Fitting an antibody to the strands and helices of a Halorhabdus SRPBCC protein

A surface that mixes exposed backbone, small nonpolar side chains and charges of both signs poses a chemical problem. A binder must cover the nonpolar patches while replacing the hydrogen bonds that polar groups make with water. The target here is an SRPBCC family protein from Halorhabdus, possibly a single domain of it, and the binder is an antibody Fv. All structures and binding effects below are model predictions, and experiments might show otherwise.

Target sequence: MFTHEASICVGVPPGTGFAFLADPRNQVKITPGLVAVSATPPEDGFATRYQYELAGVTLSGQLTDSLRRPPTRLVRSLSGALDGTVRYRLTATGNGTRITCAMAIRVPRAVLNAVPTAVVETRVEQEVTATLSTLQSYLEH

Starting antibody: VH: QVQLQQPGAELVKPGASVRLSCKASGYDLTLDSAYWVRQRPGQGLQSIGGIVSLNNYTNFNERFKTKATLTVDKSSSIAYLQLNSLTSEDSAVYYCTRLSIDYSGSIDFYWGQGTLVTVSA VL: DIQMTQTTSSLSASLGDRVTISCRASQDIDNDLNWYQQKPDGTVKLLIYYASKLQSGVSSRFSGSGSGTDYSLTIKNLEQEDIATYFCQQFYSPPYTFGGGTKLEIK

Predicted starting complex, target first:
């Protein structure tokens, strides 16, 4: 299990941040390695196909929202080649919102055969950091 | 769908160097890895090595450690194999490949169409 | 580097036959082994991964077996389209090395 958590402050209310994140097409815009295909109409969640690059391996699967609690919590689950979650928590501040992103993934054996675990750890850290910094850019512009 | 695009052929002189390209296309993905394989006429497949550009991680088949250099230009999504001090024994088809794992856990290696390198005076 | 050995370089068989192609690794590779088919035009296709798992879209006439250092590809009910060279590849540790290949001819 590879994990990383980080936070960023944005100058918008939690509801604005949540609305942006709730659309999985926006997740694709902010997460550098993530590619989504057209969404399946969801009953209880939001499902989309993903193609994800991790440490030089292309991974495919399904991304589903396993928790939506507007405006404060959103959890995305990854299944298929990856097994894991991307969790968002949005906390109101005096002038905006603190957004925390936590990624937790298990990777296939073939990834661990291909690269050292330190390469995967660095990639996960970079993914969370890039996601938050790009999210801030979209929300504040 | 990722597709790996390679030029069809390169003609080079003995003693020269050549840089072979492999470009990912089809989706807006950053290509940061490639695994390179060569096949001489009438011979089997030989692994050259691979690169994952994060932390400059590379691996080489011992036979190619001094013959080959691997790089990736992330901004253009192009991986490169440079071959040095070419001889006629380096005349071969050079494939780029990429590991993928699908939604069911199946492993595949995407293969480019290969670049035919001919080393001739 | 892990050395992969296919001791049979060519094999001749009749349509409808069953053939077995062997591959040996220089160390235990824990079933991290692929089988490929290369057609005469140079096209390479993955048949079997993890030693025994059939790739999607590949005929069930192909099967893989083995463990540790010794692996086999079996082709039953040979068809004309099976004329090809068959390679094993380990993906246990980079560089991902190949066996020397086994060329299958029919007749």
């Amino acid at each position: 299990m590879f994990t990383h958590e980080a936070s960023i402050c944005v100058g918008v209310p939690p509801g604005t941040g949540f609305a942006f994140l709730a659309d999985p097409r926006n997740q694709v815009k902010i997460t550098p390695g993530l590619v989504a295909v057209s969404a399946t109409p969801p009953e209880d969640g939001f499902a989309t196909r993903y193609q994800y690059e991790l440490a030089g391996v292309t991974l495919s699967g399904q991304l589903t929202d396993s928790l939506r609690r507007p405006p404060t919590r959103l959890v995305r689950s990854l299944s298929g080649a990856l097994d894991g979650t991307v969790r968002y928590r949005l906390t109101a501040t005096g002038n905006g919102t603190r957004i925390t992103c936590a990624m937790a993934i298990r990777v296939p054996r073939a990834v661990l055969n291909a690269v050292p675990t330190a390469v995967v750890e660095t990639r996960v850290e970079q993914e969370v950091t890039a996601t938050l910094s790009t999210l801030q850019s979209y929300l504040e512009h | 769908q990722v597709q790996l695009q390679q030029p069809g052929a390169e003609l080079v002189k003995p003693g020269a160097s050549v840089r072979l390209s492999c470009k990912a296309s089809g989706y807006d993905l950053t290509l940061d890895s490639a695994y390179w394989v060569r096949q001489r006429p009438g011979q089997g497949l030989q692994s050259i090595g691979g690169i994952v550009s994060l932390n400059n991680y590379t691996n080489f088949n011992e036979r190619f450690k001094t013959k080959a250099t691997l790089t990736v230009d992330k901004s253009s999504s192009i991986a490169y194999l440079q071959l040095n001090s070419l001889t006629s024994e380096d005349s071969a088809v050079y494939y780029c490949t990429r590991l993928s794992i699908d939604y069911s856990g199946s492993i595949d290696f995407y293969w480019g169409q290969g670049t035919l390198v001919t080393v001739s005076a | 580097d892990i050395q992969m050995t296919q001791t049979t370089s060519s094999l001749s068989a009749s349509l409808g036959d069953r053939v077995t192609i062997s591959c040996r690794a220089s160390q235990d590779i824990d079933n991290d082994l692929n089988w490929y088919q290369q057609k005469p035009d140079g096209t390479v296709k993955l048949l079997i991964y993890y030693a025994s798992k059939l790739q999607s879209g590949v005929s069930s006439r192909f099967s893989g077996s083995g463990s540790g250092t010794d692996y086999s590809l079996t082709i039953k009910n040979l068809e004309q389209e099976d004329i090809a060279t068959y390679f094993c590849q380990q993906f246990y540790s980079p560089p991902y090395t190949f066996g020397g290949g086994t060329k299958l001819e029919i007749k």

Residues are numbered sequentially along each chain, not by an antibody convention. Antibody residues are labelled heavy or light, and all others belong to the target. Initially, heavy CDR3 pairs with the backbone of a target strand at Thr58 and Ser60, heavy CDR2 reaches the helix bearing Val119 and Arg123, and the light chain meets the helical stretch from Arg109 to Ala114. Each candidate is made from the current lead, beginning with this antibody, and compared with it.

1. By the model's reckoning, the light Tyr96Ser variant is a weaker binder than the current lead. The tyrosine, in CDR3, hydrogen-bonds to the backbone of Ala114. Serine also has a hydroxyl but probably cannot reach as far, and the candidate has no reliable binding geometry. Tyrosine stays.

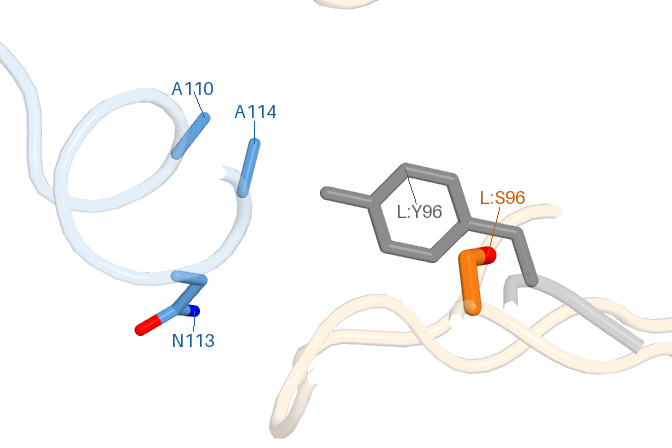
Light Tyr96Ser near target Ala110, Asn113 and Ala114, with the old side chain gray, the new one orange and target residues blue. In every panel, a dashed line is a polar contact in that particular model; only those that persist from model to model count as bonds in the text.

2. Were the binder to take on heavy Asp28Lys, the predicted result would be an improvement in binding. This CDR1 aspartate only grazes Val35, whereas lysine packs against it and hydrogen-bonds to the backbone of Val28 and Leu34. A long side chain ending in a donor can reach carbonyl oxygens that a carboxylate cannot satisfy, which plausibly outweighs the loss of packing between light Asp32 and Arg109. This candidate becomes the current lead.

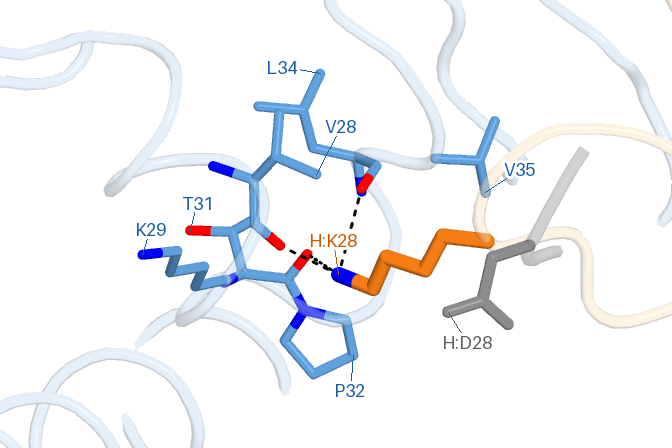
Heavy Asp28Lys near target Val28, Thr31, Pro32, Leu34 and Val35.

3. The double replacement heavy Val52His/light Phe91Leu compromises predicted affinity for the target. In heavy CDR2, valine rests on Ala55, but histidine lies against Ala114; in light CDR3, leucine gives up the backbone hydrogen bond to Asn113. The antibody shifts, gaining a bond from heavy Asn55 to the Ala114 backbone while parting heavy Leu54 from Arg123 and breaking the bond from light Asp32 to Asn113. Either replacement could be responsible, and neither is kept.

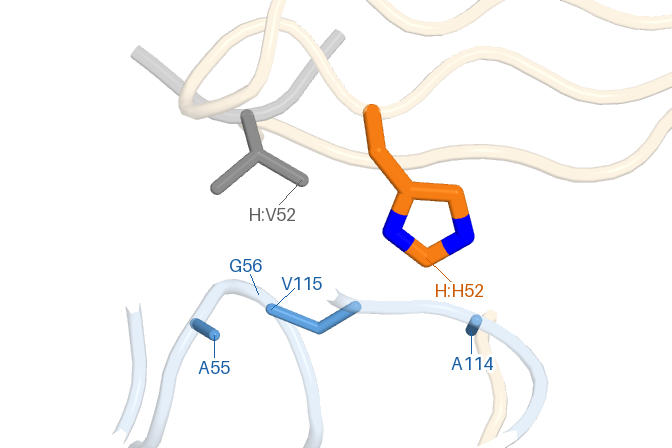
Heavy Val52His near target Ala55, Gly56, Ala114 and Val115.

4. Here is what heavy Asn55Phe/Tyr57Lys with light Asp32Leu/Phe91Leu does to this binder: it sharply lowers predicted affinity. In the current lead, heavy Asn55 packs against Val119, heavy Tyr57 skims Ala114 to Pro116, and both light residues hydrogen-bond to Asn113. Light Asp32 also forms a salt bridge with Arg109, which leucine cannot do. That is a plausible cost, but the candidate cannot be placed with confidence and the effects are inseparable. The set is dropped.

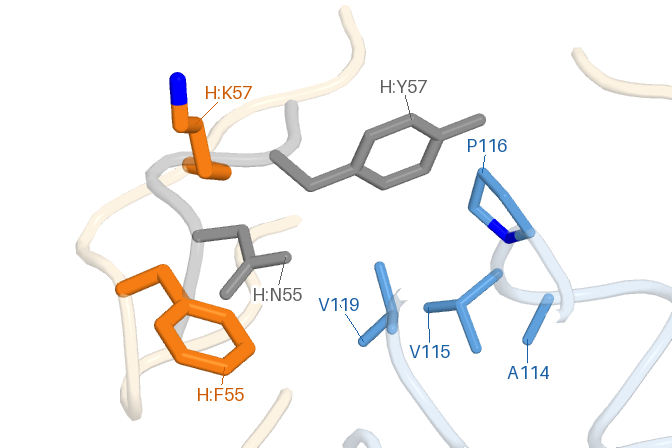
Heavy Asn55Phe/Tyr57Lys, laid onto the earlier design's pose, near target Ala114, Val115, Pro116 and Val119.

5. Carrying light Phe91Tyr, the binder forms a predicted interaction far weaker than that of the current lead. The phenylalanine's bond to Asn113 involves backbone, so an added ring hydroxyl need not disturb it, yet no dependable complex emerges. The contacts do not explain so large an effect. Phenylalanine is retained.

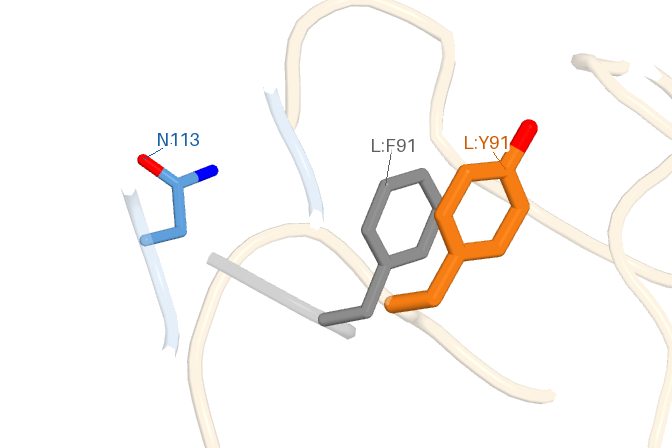
Light Phe91Tyr beside target Asn113.

6. By the model's reckoning, the heavy Leu54Ile variant is about as good a binder as the current lead. Both isomers lie against Val119 and Arg123, suggesting that this helix face is indifferent to where the side chain branches. Light Pro94 gains packing with Asn113, and light Tyr96 recovers its bond to Ala114, with no net benefit. Leucine stays.

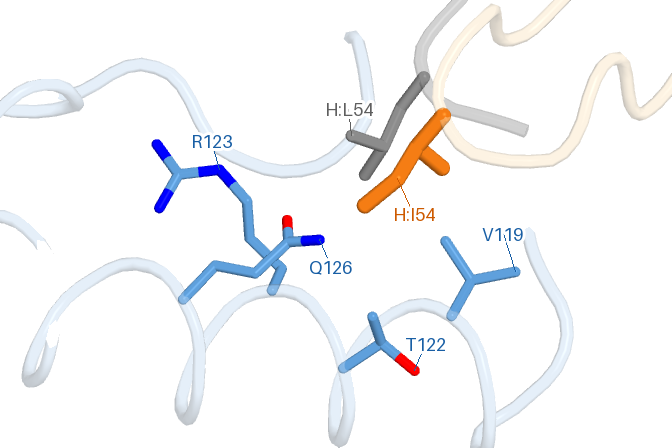
Heavy Leu54Ile near target Val119, Thr122, Arg123 and Gln126.

7. With heavy Ser100Thr, the expected result is essentially no change in binding. Serine and threonine alike only brush Thr58, so the extra methyl group in CDR3 seems to find little to cover. Light Asp32 regains its packing against Arg109, but the current lead stands.

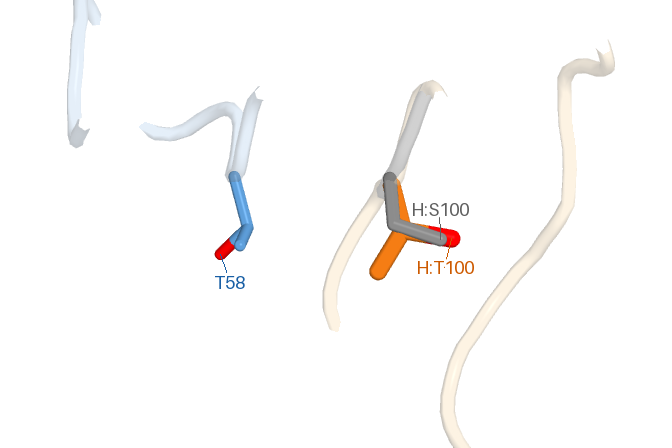
Heavy Ser100Thr beside target Thr58.

8. The combination heavy Arg98Tyr/light Tyr50Asn severely compromises predicted affinity. The CDR3 arginine forms a salt bridge with Glu53, packs against Gly56 and hydrogen-bonds to Thr58, while light Tyr50, in CDR2, has only marginal contact with Arg109 and Ala110. The candidate finds no well-defined placement. Removing the charge partner of Glu53 is the likelier cause, although the pair cannot prove it. Both replacements are discarded.

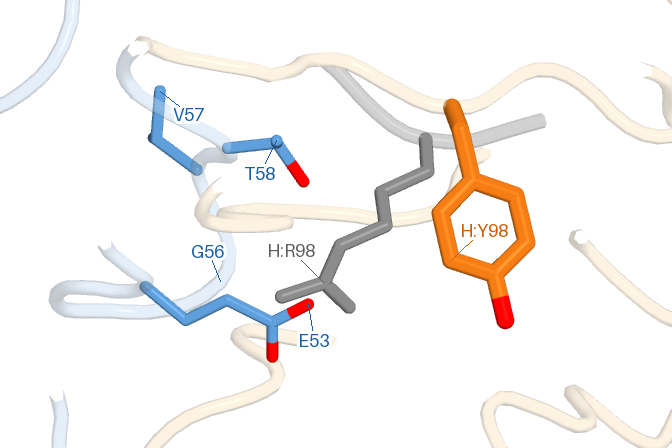
Heavy Arg98Tyr, laid onto the earlier design's pose, near target Glu53, Gly56, Val57 and Thr58.

9. Here is what heavy Tyr27Ile/Ser33Asn/Ile107Phe with light Asp30Glu does: it greatly lowers predicted affinity. Beforehand, heavy Tyr27 packs against Ala36, heavy Ser33 hydrogen-bonds to the Gly56 backbone, heavy Ile107 grazes Ala110, and light Asp30 pairs with Arg109. Three side chains grow, so crowding is conceivable, but there is no trustworthy geometry in which to locate it. None is carried forward.

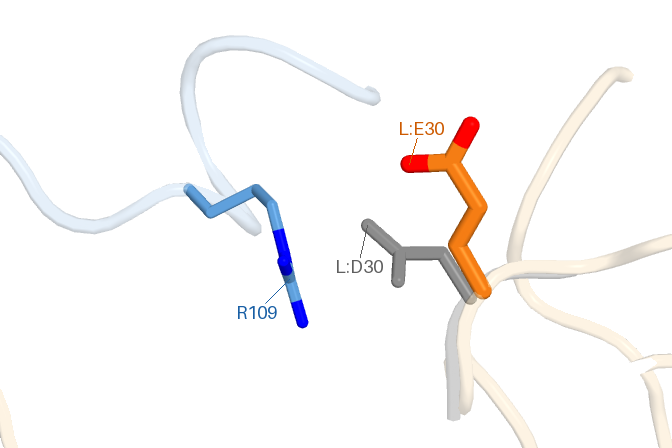
Light Asp30Glu, laid onto the earlier design's pose, beside target Arg109.

10. Carrying heavy Tyr103Glu/light Asp30Tyr, the binder forms a predicted interaction stronger than that of the current lead. In heavy CDR3, glutamate keeps the tyrosine's contact with Gly61 but not with Gly80. In light CDR1, tyrosine surrenders a salt bridge and a backbone hydrogen bond to Arg109 and scarcely touches it. These losses do not explain the gain, though they suggest that this particular salt bridge is dispensable. Both replacements enter the current lead.

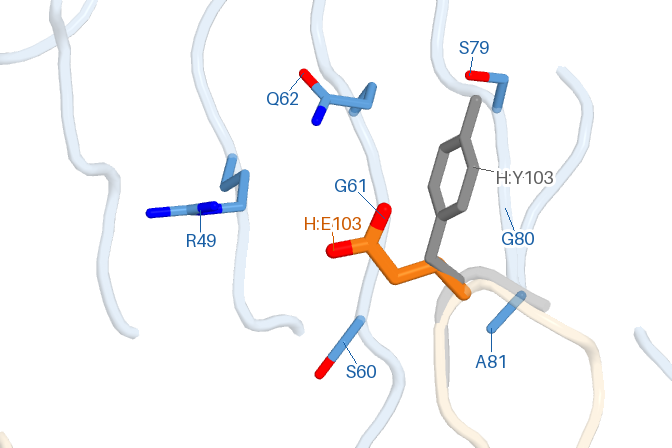
Heavy Tyr103Glu near target Arg49, Ser60, Gly61, Gln62 and Gly80.

11. By the model's reckoning, the light Tyr92Lys/Pro94Val variant is a stronger binder than the current lead. At light position 92, old and new residues hardly meet Asn113. Valine, however, packs against Ala114, which proline only skimmed, while light Phe91 settles against Ala110 and heavy Leu54 against Thr122. Closer nonpolar packing on the helices may account for the gain, though neither CDR3 replacement is tested alone. Both are kept.

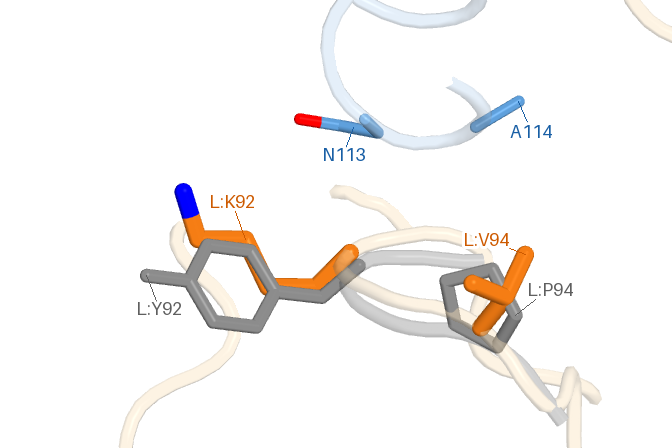
Light Tyr92Lys/Pro94Val near target Asn113 and Ala114.

12. Were the binder to take on heavy Leu54Asp, predicted binding would be about the same. Leucine's packing against Thr122 and Arg123 gives way to a salt bridge with Arg123; elsewhere, heavy Ser100 gains packing with Thr58 and heavy Ile107 loses it with Ala110. An arginine offers both a nonpolar stem and a charged tip, and here the two seem comparably useful. The current lead keeps leucine.

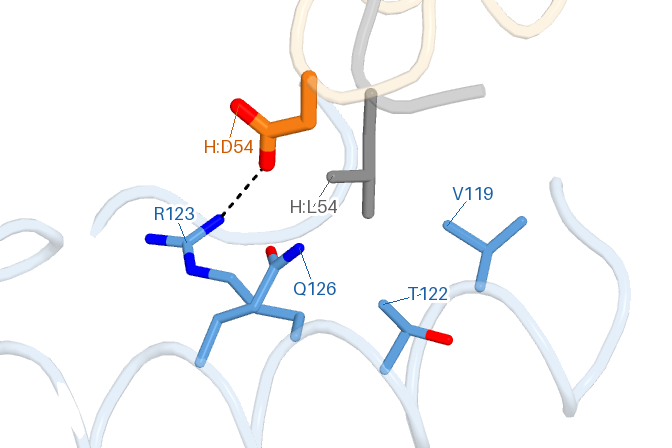
Heavy Leu54Asp near target Val119, Thr122, Arg123 and Gln126.

13. The light Tyr50Lys replacement compromises predicted affinity. Tyrosine sits at the fringe of Arg109 and Ala110, and lysine brings a positive charge close to that arginine. Heavy Ile107 and light Phe91 both lose their packing with Ala110. Repulsion probably outweighs the new contacts of heavy Val52 with Val115 and light Lys92 with Asn113, so tyrosine stays.

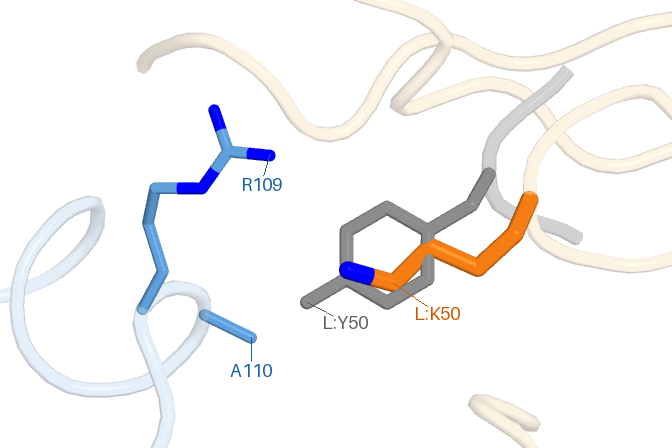
Light Tyr50Lys near target Arg109 and Ala110.

14. Here is what heavy Ser33Gly does to this binder: it raises predicted affinity. By now serine makes only slight contact with Gly56, as does glycine. The difference appears next door in CDR1, where heavy Asp32 gains hydrogen bonds to the backbone of Ala55 and Gly56. Removing a side chain may give the loop the room or flexibility to meet this turn in the target. Glycine is adopted.

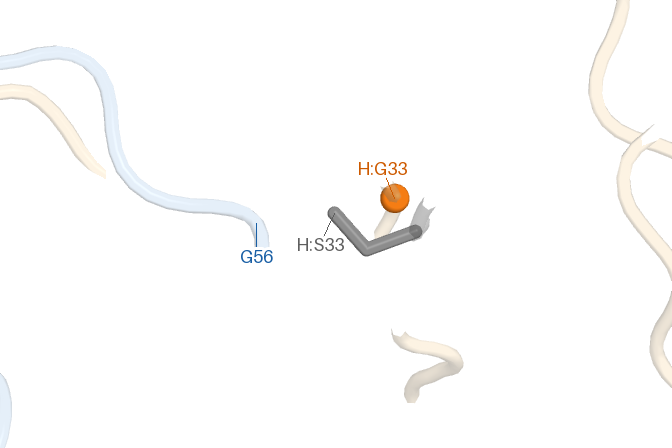
Heavy Ser33Gly beside target Gly56.

15. Carrying heavy Asn55Gly/Asn56Asp/Ser100Arg/Ile107Val, the binder forms a predicted interaction stronger than that of the current lead. Heavy positions 55 and 56 make no lasting target contact before or after, and arginine, like serine, merely brushes Thr58. Valine packs against Ala110, where isoleucine had a tenuous contact, while heavy Lys28 gains packing with Pro32 and heavy Asp32 with Ala55. The fit appears closer, but no single replacement can be credited. All four go forward.

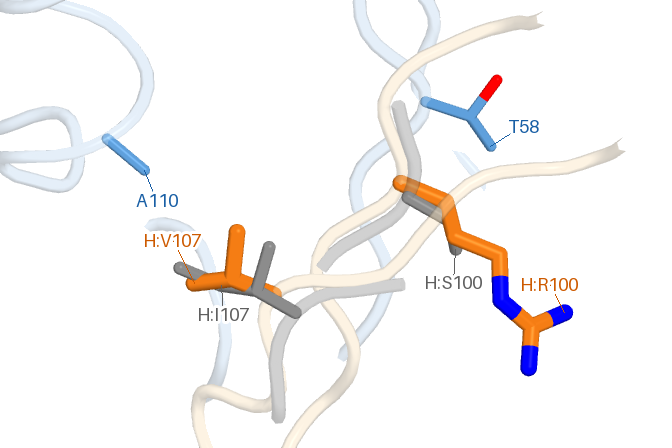
Heavy Ser100Arg/Ile107Val near target Thr58 and Ala110.

16. By the model's reckoning, the heavy Leu99Gln/light Phe91Trp variant is a weaker binder than the current lead. Glutamine preserves the packing with Val57 and backbone pairing with Thr58, and tryptophan preserves the contacts with Ala110 and Asn113. Further off, light Tyr30 and Tyr50 gain bonds to Arg109 and heavy Ile101 reaches Ala110, but heavy Lys28, Asp32 and Arg98 lose contacts with Pro32, Ala55 and Gly56, respectively. That trade may be unfavorable, as may a polar amide against Val57. Neither replacement is kept.

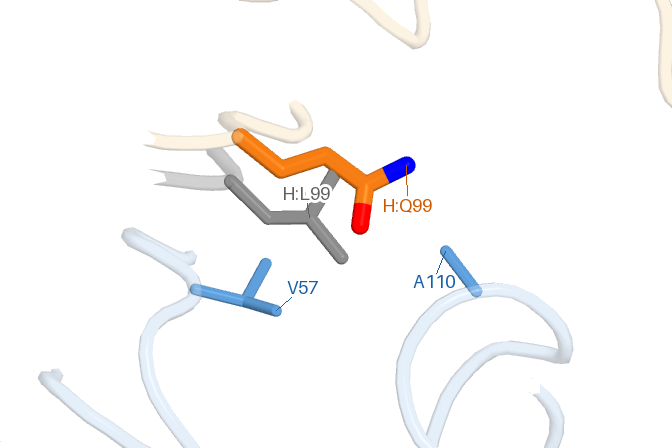
Heavy Leu99Gln near target Val57 and Ala110.

17. Were the binder to take on heavy Ile101Glu, the predicted result would be a large loss of binding. Isoleucine packs among Leu59, Ala81 and Pro108 while its backbone pairs with Thr58 and Ser60. Glutamate instead forms a salt bridge with Arg109, and the antibody binds in a different orientation. The nonpolar pocket presumably cannot accept a charge, and the new ion pair is poor compensation. Isoleucine stays.

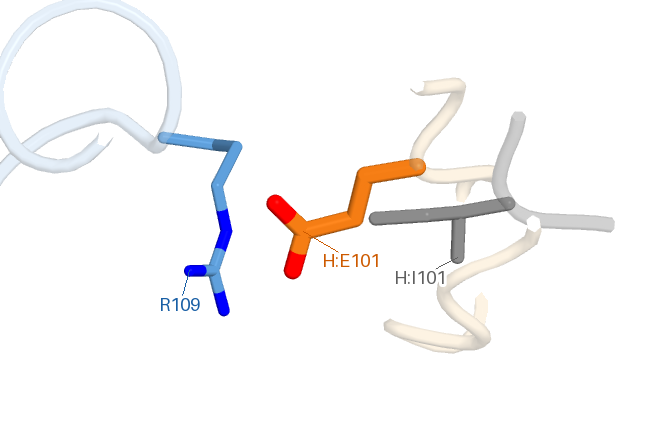
Heavy Ile101Glu beside target Arg109, with the old binder laid onto the new pose.

The best design is candidate 15, which has a confidently modelled interface and is predicted to bind far better than the starting antibody. It carries heavy Asp28Lys/Ser33Gly/Asn55Gly/Asn56Asp/Ser100Arg/Tyr103Glu/Ile107Val and light Asp30Tyr/Tyr92Lys/Pro94Val. In this complex heavy Glu103 also forms a salt bridge with Arg49 and a backbone bond with Ser60, neither of which was evident when it was introduced.

Final antibody: VH: QVQLQQPGAELVKPGASVRLSCKASGYKLTLDGAYWVRQRPGQGLQSIGGIVSLGDYTNFNERFKTKATLTVDKSSSIAYLQLNSLTSEDSAVYYCTRLRIDESGSVDFYWGQGTLVTVSA VL: DIQMTQTTSSLSASLGDRVTISCRASQDIYNDLNWYQQKPDGTVKLLIYYASKLQSGVSSRFSGSGSGTDYSLTIKNLEQEDIATYFCQQFKSVPYTFGGGTKLEIK

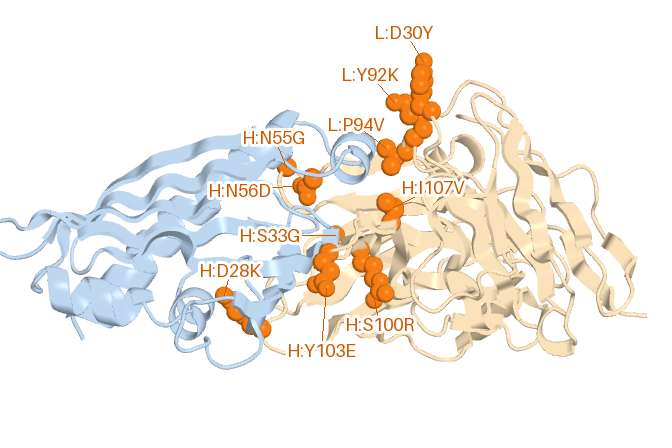
The whole final complex, with the target pale blue, the binder pale orange and side chains that differ from the start as orange spheres.

Against this target, the predictions favor a heavy CDR3 that pairs with the strand at Thr58 and Ser60 and puts a nonpolar side chain, heavy Ile101, among Leu59, Ala81 and Pro108. Heavy Arg98 facing Glu53 and heavy Leu99 on Val57 appear worth preserving, though neither was varied alone. In heavy CDR1, the model prefers a long hydrogen-bond donor at position 28 and glycine at 33, both associated with bonds to exposed target backbone.

Along the helices, the favored designs place valines at heavy 107 and light 94 against Ala110 and Ala114, and retain light Asp32, Phe91 and Tyr96. Heavy 54 tolerates leucine, isoleucine or aspartate, and heavy 100 also appears permissive. The predictions argue against an acid at heavy 101, a positive charge at light 50 beside Arg109, tyrosine at light 91 and serine at light 96.